Researcher: A phenylalanine on a helix marks this site on the regulatory protein RecX from Vibrio vulnificus, with arginines and lysines around it. The binder is a nanobody.

The target sequence is: MHHRFTPPMMSCKDTAIQLLSRRDHGQYELRQKLTVKGYASQDIESAMHFCLEHGYLDDLRYAKSQIRQHVGKGHGERRIRQELSLKQVSDSVVENAFAEEPQDWFELAKSVAMKKFNGVKAKEQKEYAKQVRFLQYRGFSFEQIRYALSDEA

The starting nanobody is: EVQLVESGGGLVQPGGSLRLSCAASGFTFSDYIMSWVRQAPGKGLEWVATISDDGILTDYVDSVKGRFTISRDNAKKSLYLQMNSLRAEDTAVYYCARVDFGGPLGKYRGQGTLVTVSS

The predicted pose of the binder on its target:
């Protein structure tokens, strides 16, 4: 009876622990993954409660990890806030995460600009406008961009 | 000759609204990032808002976010600032500024339009 083999599905809690062992998740993201895997709502909430109680699930730790990861990719504060909002991290947690992960956004913008443009300053207005747009898409403020593209250290 | 002419300023009560306009001529308007800057009595120039050359990307100083909206119409060579929920601290001369590479903000600006927010 070859088609009788059906491996048991992992419990919702064990699946949650496995996902969190690979990396931090926010509460919204973990709930969504468990839902897509087909677990019942009551099993999901029980697994979520267990992970919260034991510190395996922590939105603040998740947000701080995301800030570090995005900074490493050369993303500015505005883009990181947008990404955290898509993951439904609460505003208060986001503010605490940025306060606990201070960054020099002006120097990051300058570093990103130097890497992207090889230190080449714009010689025409069209080129300057393109450089500004690139840094705006990376999530930097106009003030940070002016610093990044200026001669000042 | 580069010309920037601001209009739409006036006296308004706190909580009121004004719409500023800027007519540009003497340069290819659609090639330039544009800004609004302002100068309160006895103070230096303060950056207020910036809009990209294609009009898609905007940025604002924190004190005006959610209250002010910058926009442009490249076909009309015009820049706008919609100011809502005005406060006494918004009282200033507002300037339309062309953003050039390699220069200080506000180097190329008009004569300004006065906005007074008072009870």
């Amino acid at each position: 009876m070859h088609h009788r083999f059906t491996p048991p599905m992992m419990s919702c809690k064990d699946t949650a622990i496995q996902l969190l062992s690979r990396r931090d998740h926010g509460q919204y993201e973990l709930r969504q993954k468990l839902t897509v895997k087909g677990y019942a709502s009551q099993d999901i909430e029980s697994a979520m409660h267990f992970c919260l109680e034991h510190g395996y699930l922590d939105d603040l730790r998740y947000a701080k990890s995301q800030i570090r990861q995005h900074v490493g990719k050369g993303h500015g504060e505005r883009r990181i806030r947008q990404e955290l909002s898509l993951k439904q991290v609460s505003d208060s947690v986001v503010e605490n995460a940025f306060a606990e992960e201070p960054q020099d956004w002006f120097e990051l913008a300058k570093s990103v600009a130097m890497k992207k443009f090889n230190g080449v300053k714009a010689k025409e207005q069209k080129e300057y406008a393109k450089q500004v747009r690139f840094l705006q898409y990376r999530g930097f403020s106009f003030e940070q961009i002016r610093y990044a593209l200026s001669d000042e250290a | 000759e580069v010309q920037l002419v601001e209009s739409g300023g006036g006296l308004v009560q706190p909580g009121g609204s004004l719409r500023l306009s800027c007519a540009a001529s003497g340069f290819t308007f659609s090639d330039y990032i544009m800004s609004w800057v302002r100068q309160a009595p006895g103070k230096g120039l303060e950056w207020v808002a910036t809009i990209s050359d294609d009009g898609i990307l905007t940025d604002y100083v924190d004190s005006v976010k959610g209250r002010f909206t910058i926009s442009r119409d490249n076909a009309k060579k015009s820049l706008y600032l919609q100011m809502n929920s005005l406060r006494a601290e918004d009282t200033a001369v507002y300037y339309c500024a062309r953003v050039d590479f390699g220069g200080p903000l506000g180097k190329y600006r008009g004569q300004g339009t006065l906005v007074t927010v008072s009870s």

How do they meet?

Modeller: All the structures and outcomes here are computed, and none has been checked at the bench. Numbering runs sequentially along each chain, without an antibody scheme. The binder's W47, T50, D59 and V99 gather around target F142, and D59 also pairs with target R78. In CDR2, D53 and L57 meet target R133. I33 in CDR1 rests on target Y128, A129 and V132, while F101 in CDR3 lies along target K123 to Q125 and Y128.

Researcher: What does S30D/S52L do in the first round?

Modeller: Predicted binding is improved, making this the incumbent, the design that further edits build on. In CDR2, S52 only grazes target R133 and Q136, whereas leucine packs against V132 and R133. Binder D54 gains a salt bridge to R133, and binder T58 a backbone hydrogen bond to Q136. Position 30 has no stable contact either way, so leucine is the likelier cause, though the edits are not separated.

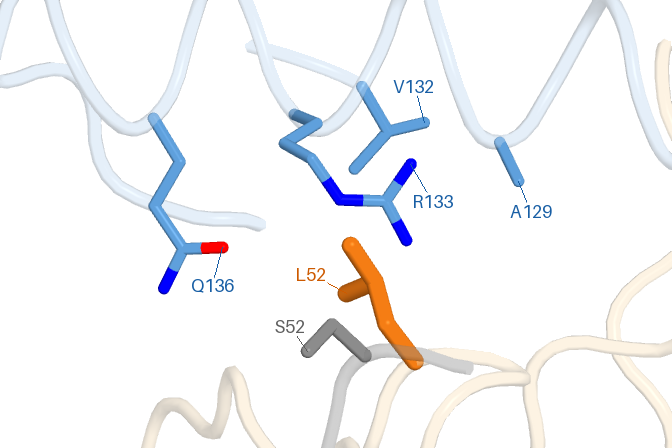
S52L is shown with the old side chain in gray, the new in orange, and target A129, V132, R133 and Q136 in blue. Only one of the repeated predictions is pictured each time, with dashes for its possible hydrogen bonds; the text counts only contacts that most of the models share.

Researcher: What about I56D, also in CDR2?

Modeller: It leaves predicted binding unchanged and is not kept. Isoleucine has no lasting contact, and aspartate forms a salt bridge with target R133. That arginine already pairs with binder D53 and D54, so another acid may add little.

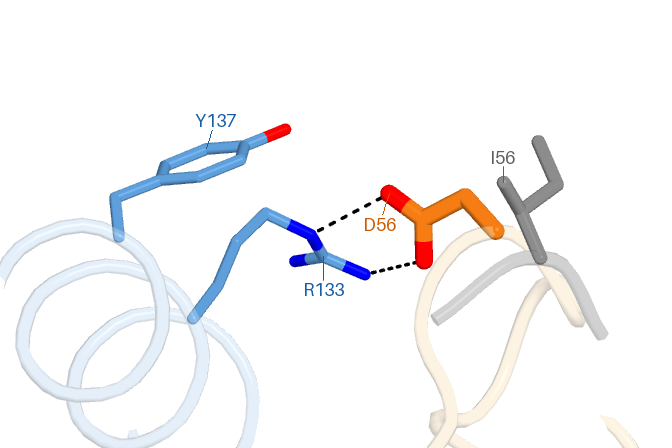
I56D is shown beside target R133 and Y137.

Researcher: And T58Q?

Modeller: Predicted binding is unchanged, so threonine stays. Both residues hydrogen-bond to target Q136 through their backbone, which probably makes the side chain matter little.

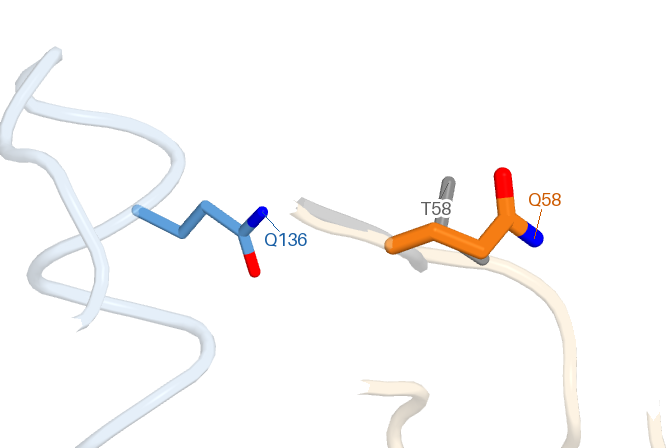
T58Q appears with target Q136.

Researcher: How does T50L/D100Y fare?

Modeller: The pair reduces predicted binding and is dropped. Leucine touches target F142 as threonine does, and position 100 only brushes target Q125 in either form. Binder G102 and L105 gain contacts, but V99 leaves F142 and T58 loses its bond to target Q136. The larger leucine may disturb the fit around F142, though tyrosine could also be responsible.

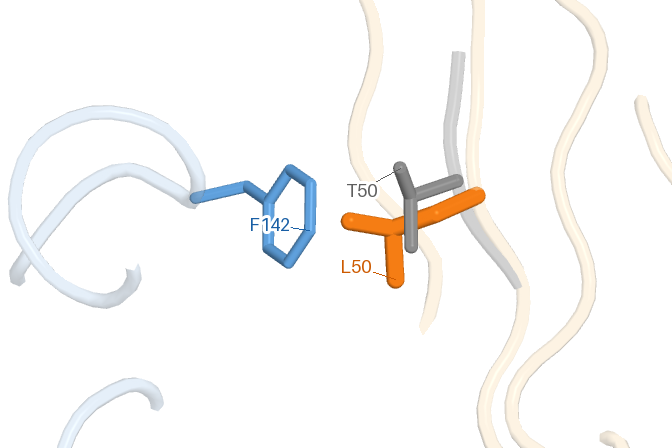
T50L is drawn next to target F142.

Researcher: What happens with L52W/D59W?

Modeller: Predicted binding is greatly reduced, and the incumbent stands. There, L52 sits against target V132 and R133, while D59 pairs with target R78 and both touches F142 and bonds to its backbone. The variant cannot be placed reliably on the target, so its contacts are unknown. Excess bulk and the lost charge are plausible causes.

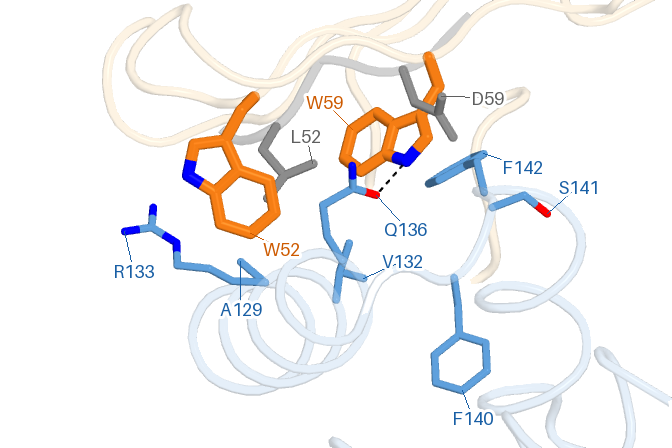
D59W and L52W are shown with target residues including V132, R133, Q136 and F142.

Researcher: What comes of L105I in CDR3?

Modeller: There is no real change in predicted binding, and leucine remains. It skims target F142 and R146, whereas isoleucine settles against R146. Elsewhere, binder I33 reaches F142 and G102 bonds to target Y128, but F101 loses its packing on Y128. These shifts may cancel.

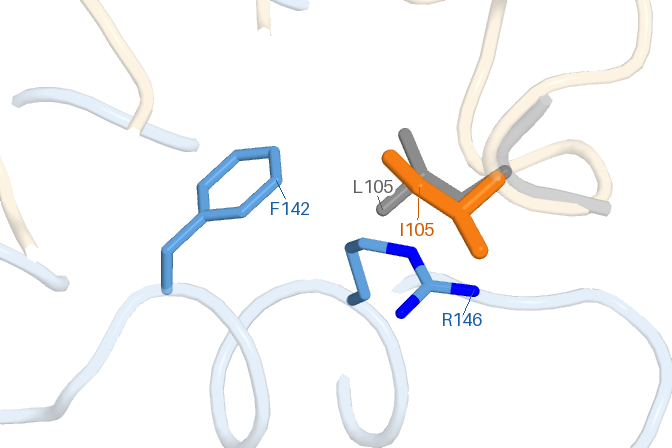
L105I appears beside target F142 and R146.

Researcher: And the round with D53P/P104D?

Modeller: This improves predicted binding, and both edits are carried forward. Position 53 trades its salt bridge with target R133 for packing on A129, while binder D54 still pairs with the arginine. Binder I33 also gains target F142. P104 grazes target R146, and D104 has no persistent partner. Proline may steady CDR2 by restricting its backbone, but neither edit can be credited alone.

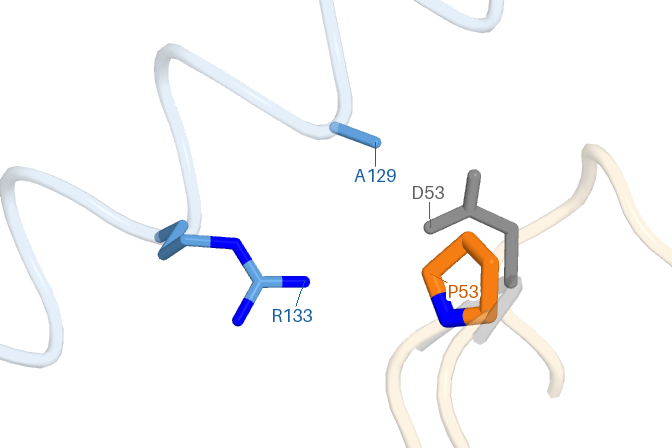
D53P is shown with target A129 and R133.

Researcher: What does Y32S/G102H give?

Modeller: Predicted binding stays level, so neither is adopted. Serine gives up most of the tyrosine's contact with target Q125, suggesting that the ring is dispensable. Histidine, like glycine, only skims the target near Y128.

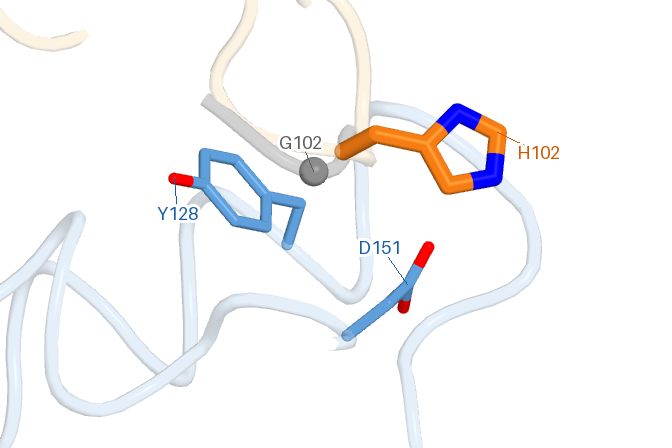
G102H is drawn with target Y128 and D151.

Researcher: How about P53L/G102F?

Modeller: The incumbent stays, with predicted binding unchanged. Leucine rests on target A129 just as proline does, and phenylalanine merely brushes target D151. Binder D54 loses its salt bridge to target R133 as D31 gains one to target K126, possibly an even trade.

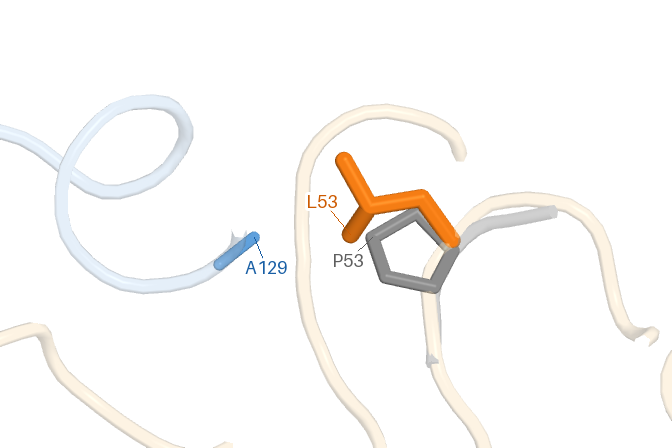
P53L appears next to target A129.

Researcher: What follows from D31E/F101Y?

Modeller: Predicted binding is about the same, and the pair is set aside. The longer glutamate keeps the packing on target K126, adding a salt bridge to it and a hydrogen bond to Q125. Tyrosine covers the same target stretch as phenylalanine, A122 to E124 plus Y128, but lacks its backbone bond to Q125. Exposed polar contacts compete with water, which may limit their value.

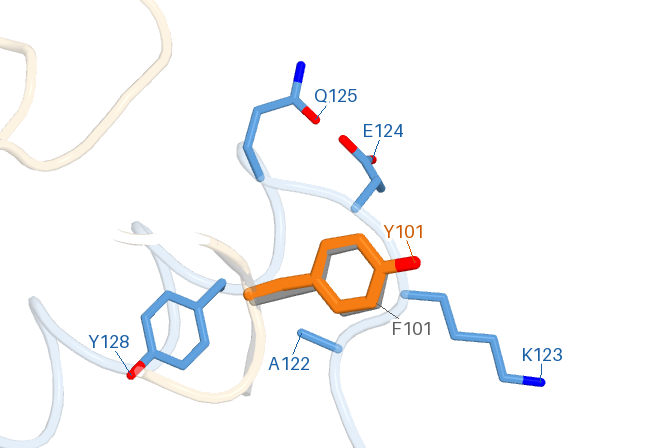
F101Y is shown along target A122, K123, E124, Q125 and Y128.

Researcher: And G103Y?

Modeller: It reduces predicted binding, so glycine is retained. Tyrosine preserves the backbone hydrogen bond to target R146, adds packing on Y128, L149 and S150, and bonds to the L149 backbone. Those contacts don't explain the result. The loop may need the conformational freedom of glycine.

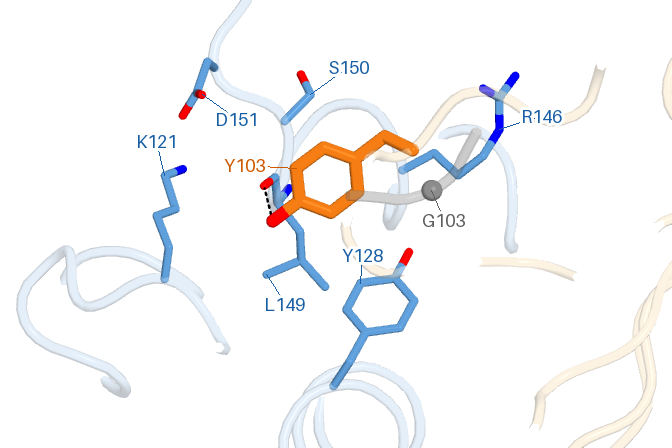
G103Y is drawn among target residues including Y128, R146, L149 and S150.

Researcher: Where does G102S/L105E lead?

Modeller: To reduced predicted binding, and neither edit is kept. Serine finds no steady partner, and glutamate replaces leucine's packing on target R146 with a salt bridge. Meanwhile binder I33 and V99 come off target F142, and L57 off target R133. The charge pair perhaps fails to repay that lost packing, although removing the glycine could matter too.

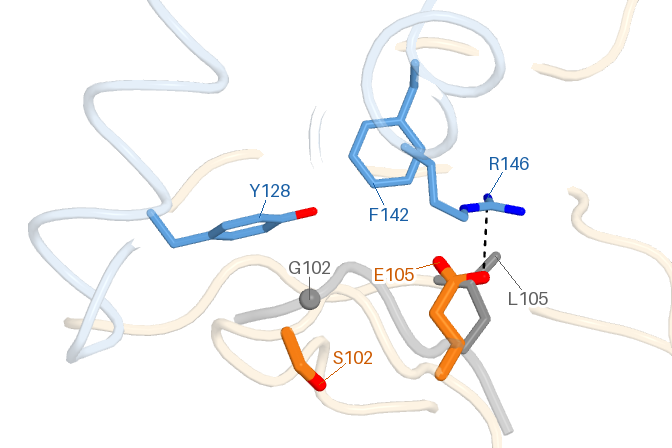
L105E and G102S appear with target Y128, F142 and R146.

Researcher: What is the result of V99N/L105W?

Modeller: Predicted binding is reduced, leaving the incumbent in place. Valine packs against target F142, while polar asparagine hardly reaches it. Tryptophan keeps leucine's contact with target R146. Binder I33 also loses F142, and D59 its salt bridge to target R78. A looser cluster around F142 is a reasonable inference, with either edit a possible cause.

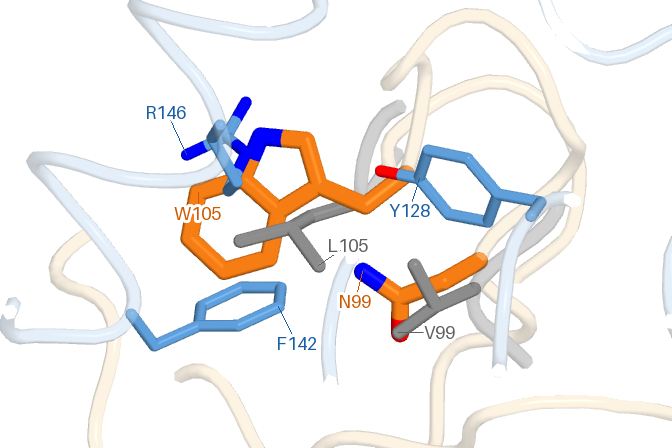
V99N and L105W are shown near target Y128, F142 and R146.

Researcher: What does L52Q do?

Modeller: Predicted binding is improved, and glutamine joins the incumbent. Leucine offers only packing, on target V132 and R133. Glutamine still lies against R133 and hydrogen-bonds to it, to Q136 and to the backbone of A129. This edit is isolated, and its amide, both donor and acceptor, seems well matched to that polar patch.

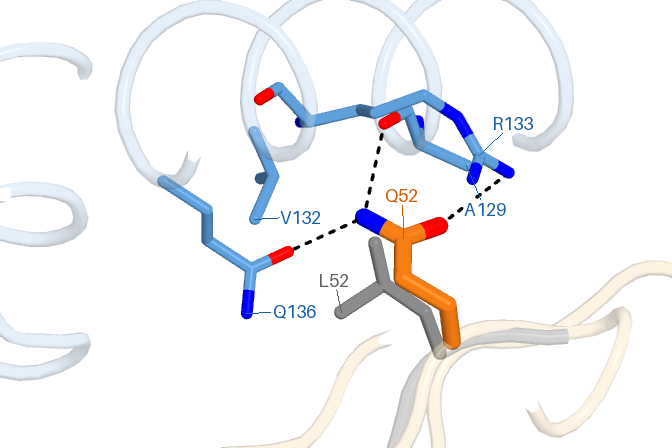
L52Q is drawn with target A129, V132, R133 and Q136.

Researcher: How does D54W/G103Q turn out?

Modeller: With predicted binding reduced, it is discarded. Tryptophan forfeits the aspartate's salt bridge to target R133 and scarcely meets the surface, and binder Q52 loses its hydrogen bond to that arginine. Position 103 keeps its backbone bond to target R146. Either the disrupted R133 network or the loss of glycine, as in G103Y, could account for it.

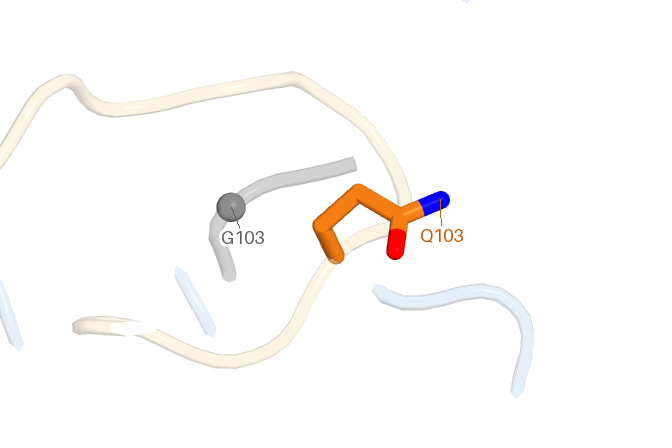
G103Q is shown with the old binder laid onto the new pose and no target residue near enough to draw.

Researcher: And F101K?

Modeller: Predicted binding is unchanged, and phenylalanine stays. Lysine still lies on target K123, E124 and Y128 and keeps the backbone bond to Q125. Its long hydrocarbon stem apparently stands in for the ring.

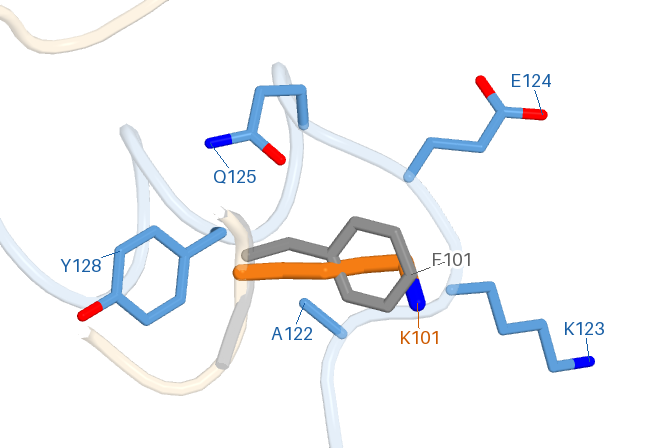
F101K appears beside target A122 to Q125 and Y128.

Researcher: What about Q52L/F101N?

Modeller: That round reduces predicted binding and is not carried forward. Leucine restores packing on target V132 but gives up glutamine's hydrogen bonds. Asparagine touches target Y128 and bonds to the A122 backbone, yet no longer covers K123 to Q125, and binder V99 loses its backbone bond to Q125. Reversing L52Q could suffice to explain the drop, so asparagine's share is uncertain.

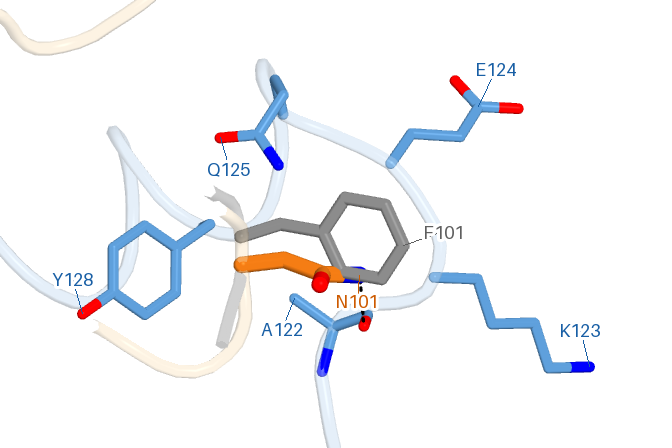
F101N is shown with target A122 to Q125 and Y128.

Researcher: Which design comes out best overall?

Modeller: The one carrying S30D/S52Q/D53P/P104D. Its predicted binding is greatly improved over the start, and its interface is modelled with confidence.

Its sequence is: EVQLVESGGGLVQPGGSLRLSCAASGFTFDDYIMSWVRQAPGKGLEWVATIQPDGILTDYVDSVKGRFTISRDNAKKSLYLQMNSLRAEDTAVYYCARVDFGGDLGKYRGQGTLVTVSS

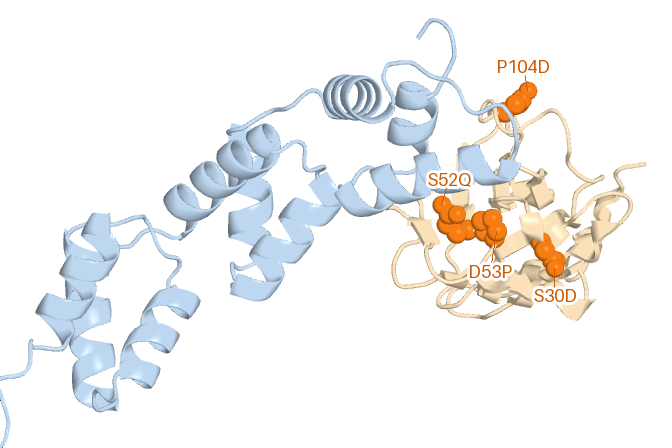
The whole final complex shows the target in pale blue and the binder in pale orange, with side chains that differ from the start as orange spheres.

Researcher: So what does this target want from a binder?

Modeller: The predictions favor a CDR2 fitted around target R133: glutamine at 52 for hydrogen bonds, an acid at 54, leucine at 57, and a nonpolar residue at 53 against target A129. Around target F142, they favor keeping binder W47, T50 and V99, with D59 paired to target R78. In CDR3, they favor a ring or long side chain at 101, glycine at 103, and leucine or isoleucine at 105 beside target R146.

They argue against replacing binder G103 and, on the evidence of paired edits only, against tryptophans at 52, 54 and 59 or changes that pull V99 off target F142. Extra salt bridges from binder positions 31, 56 and 105 come with no predicted gain.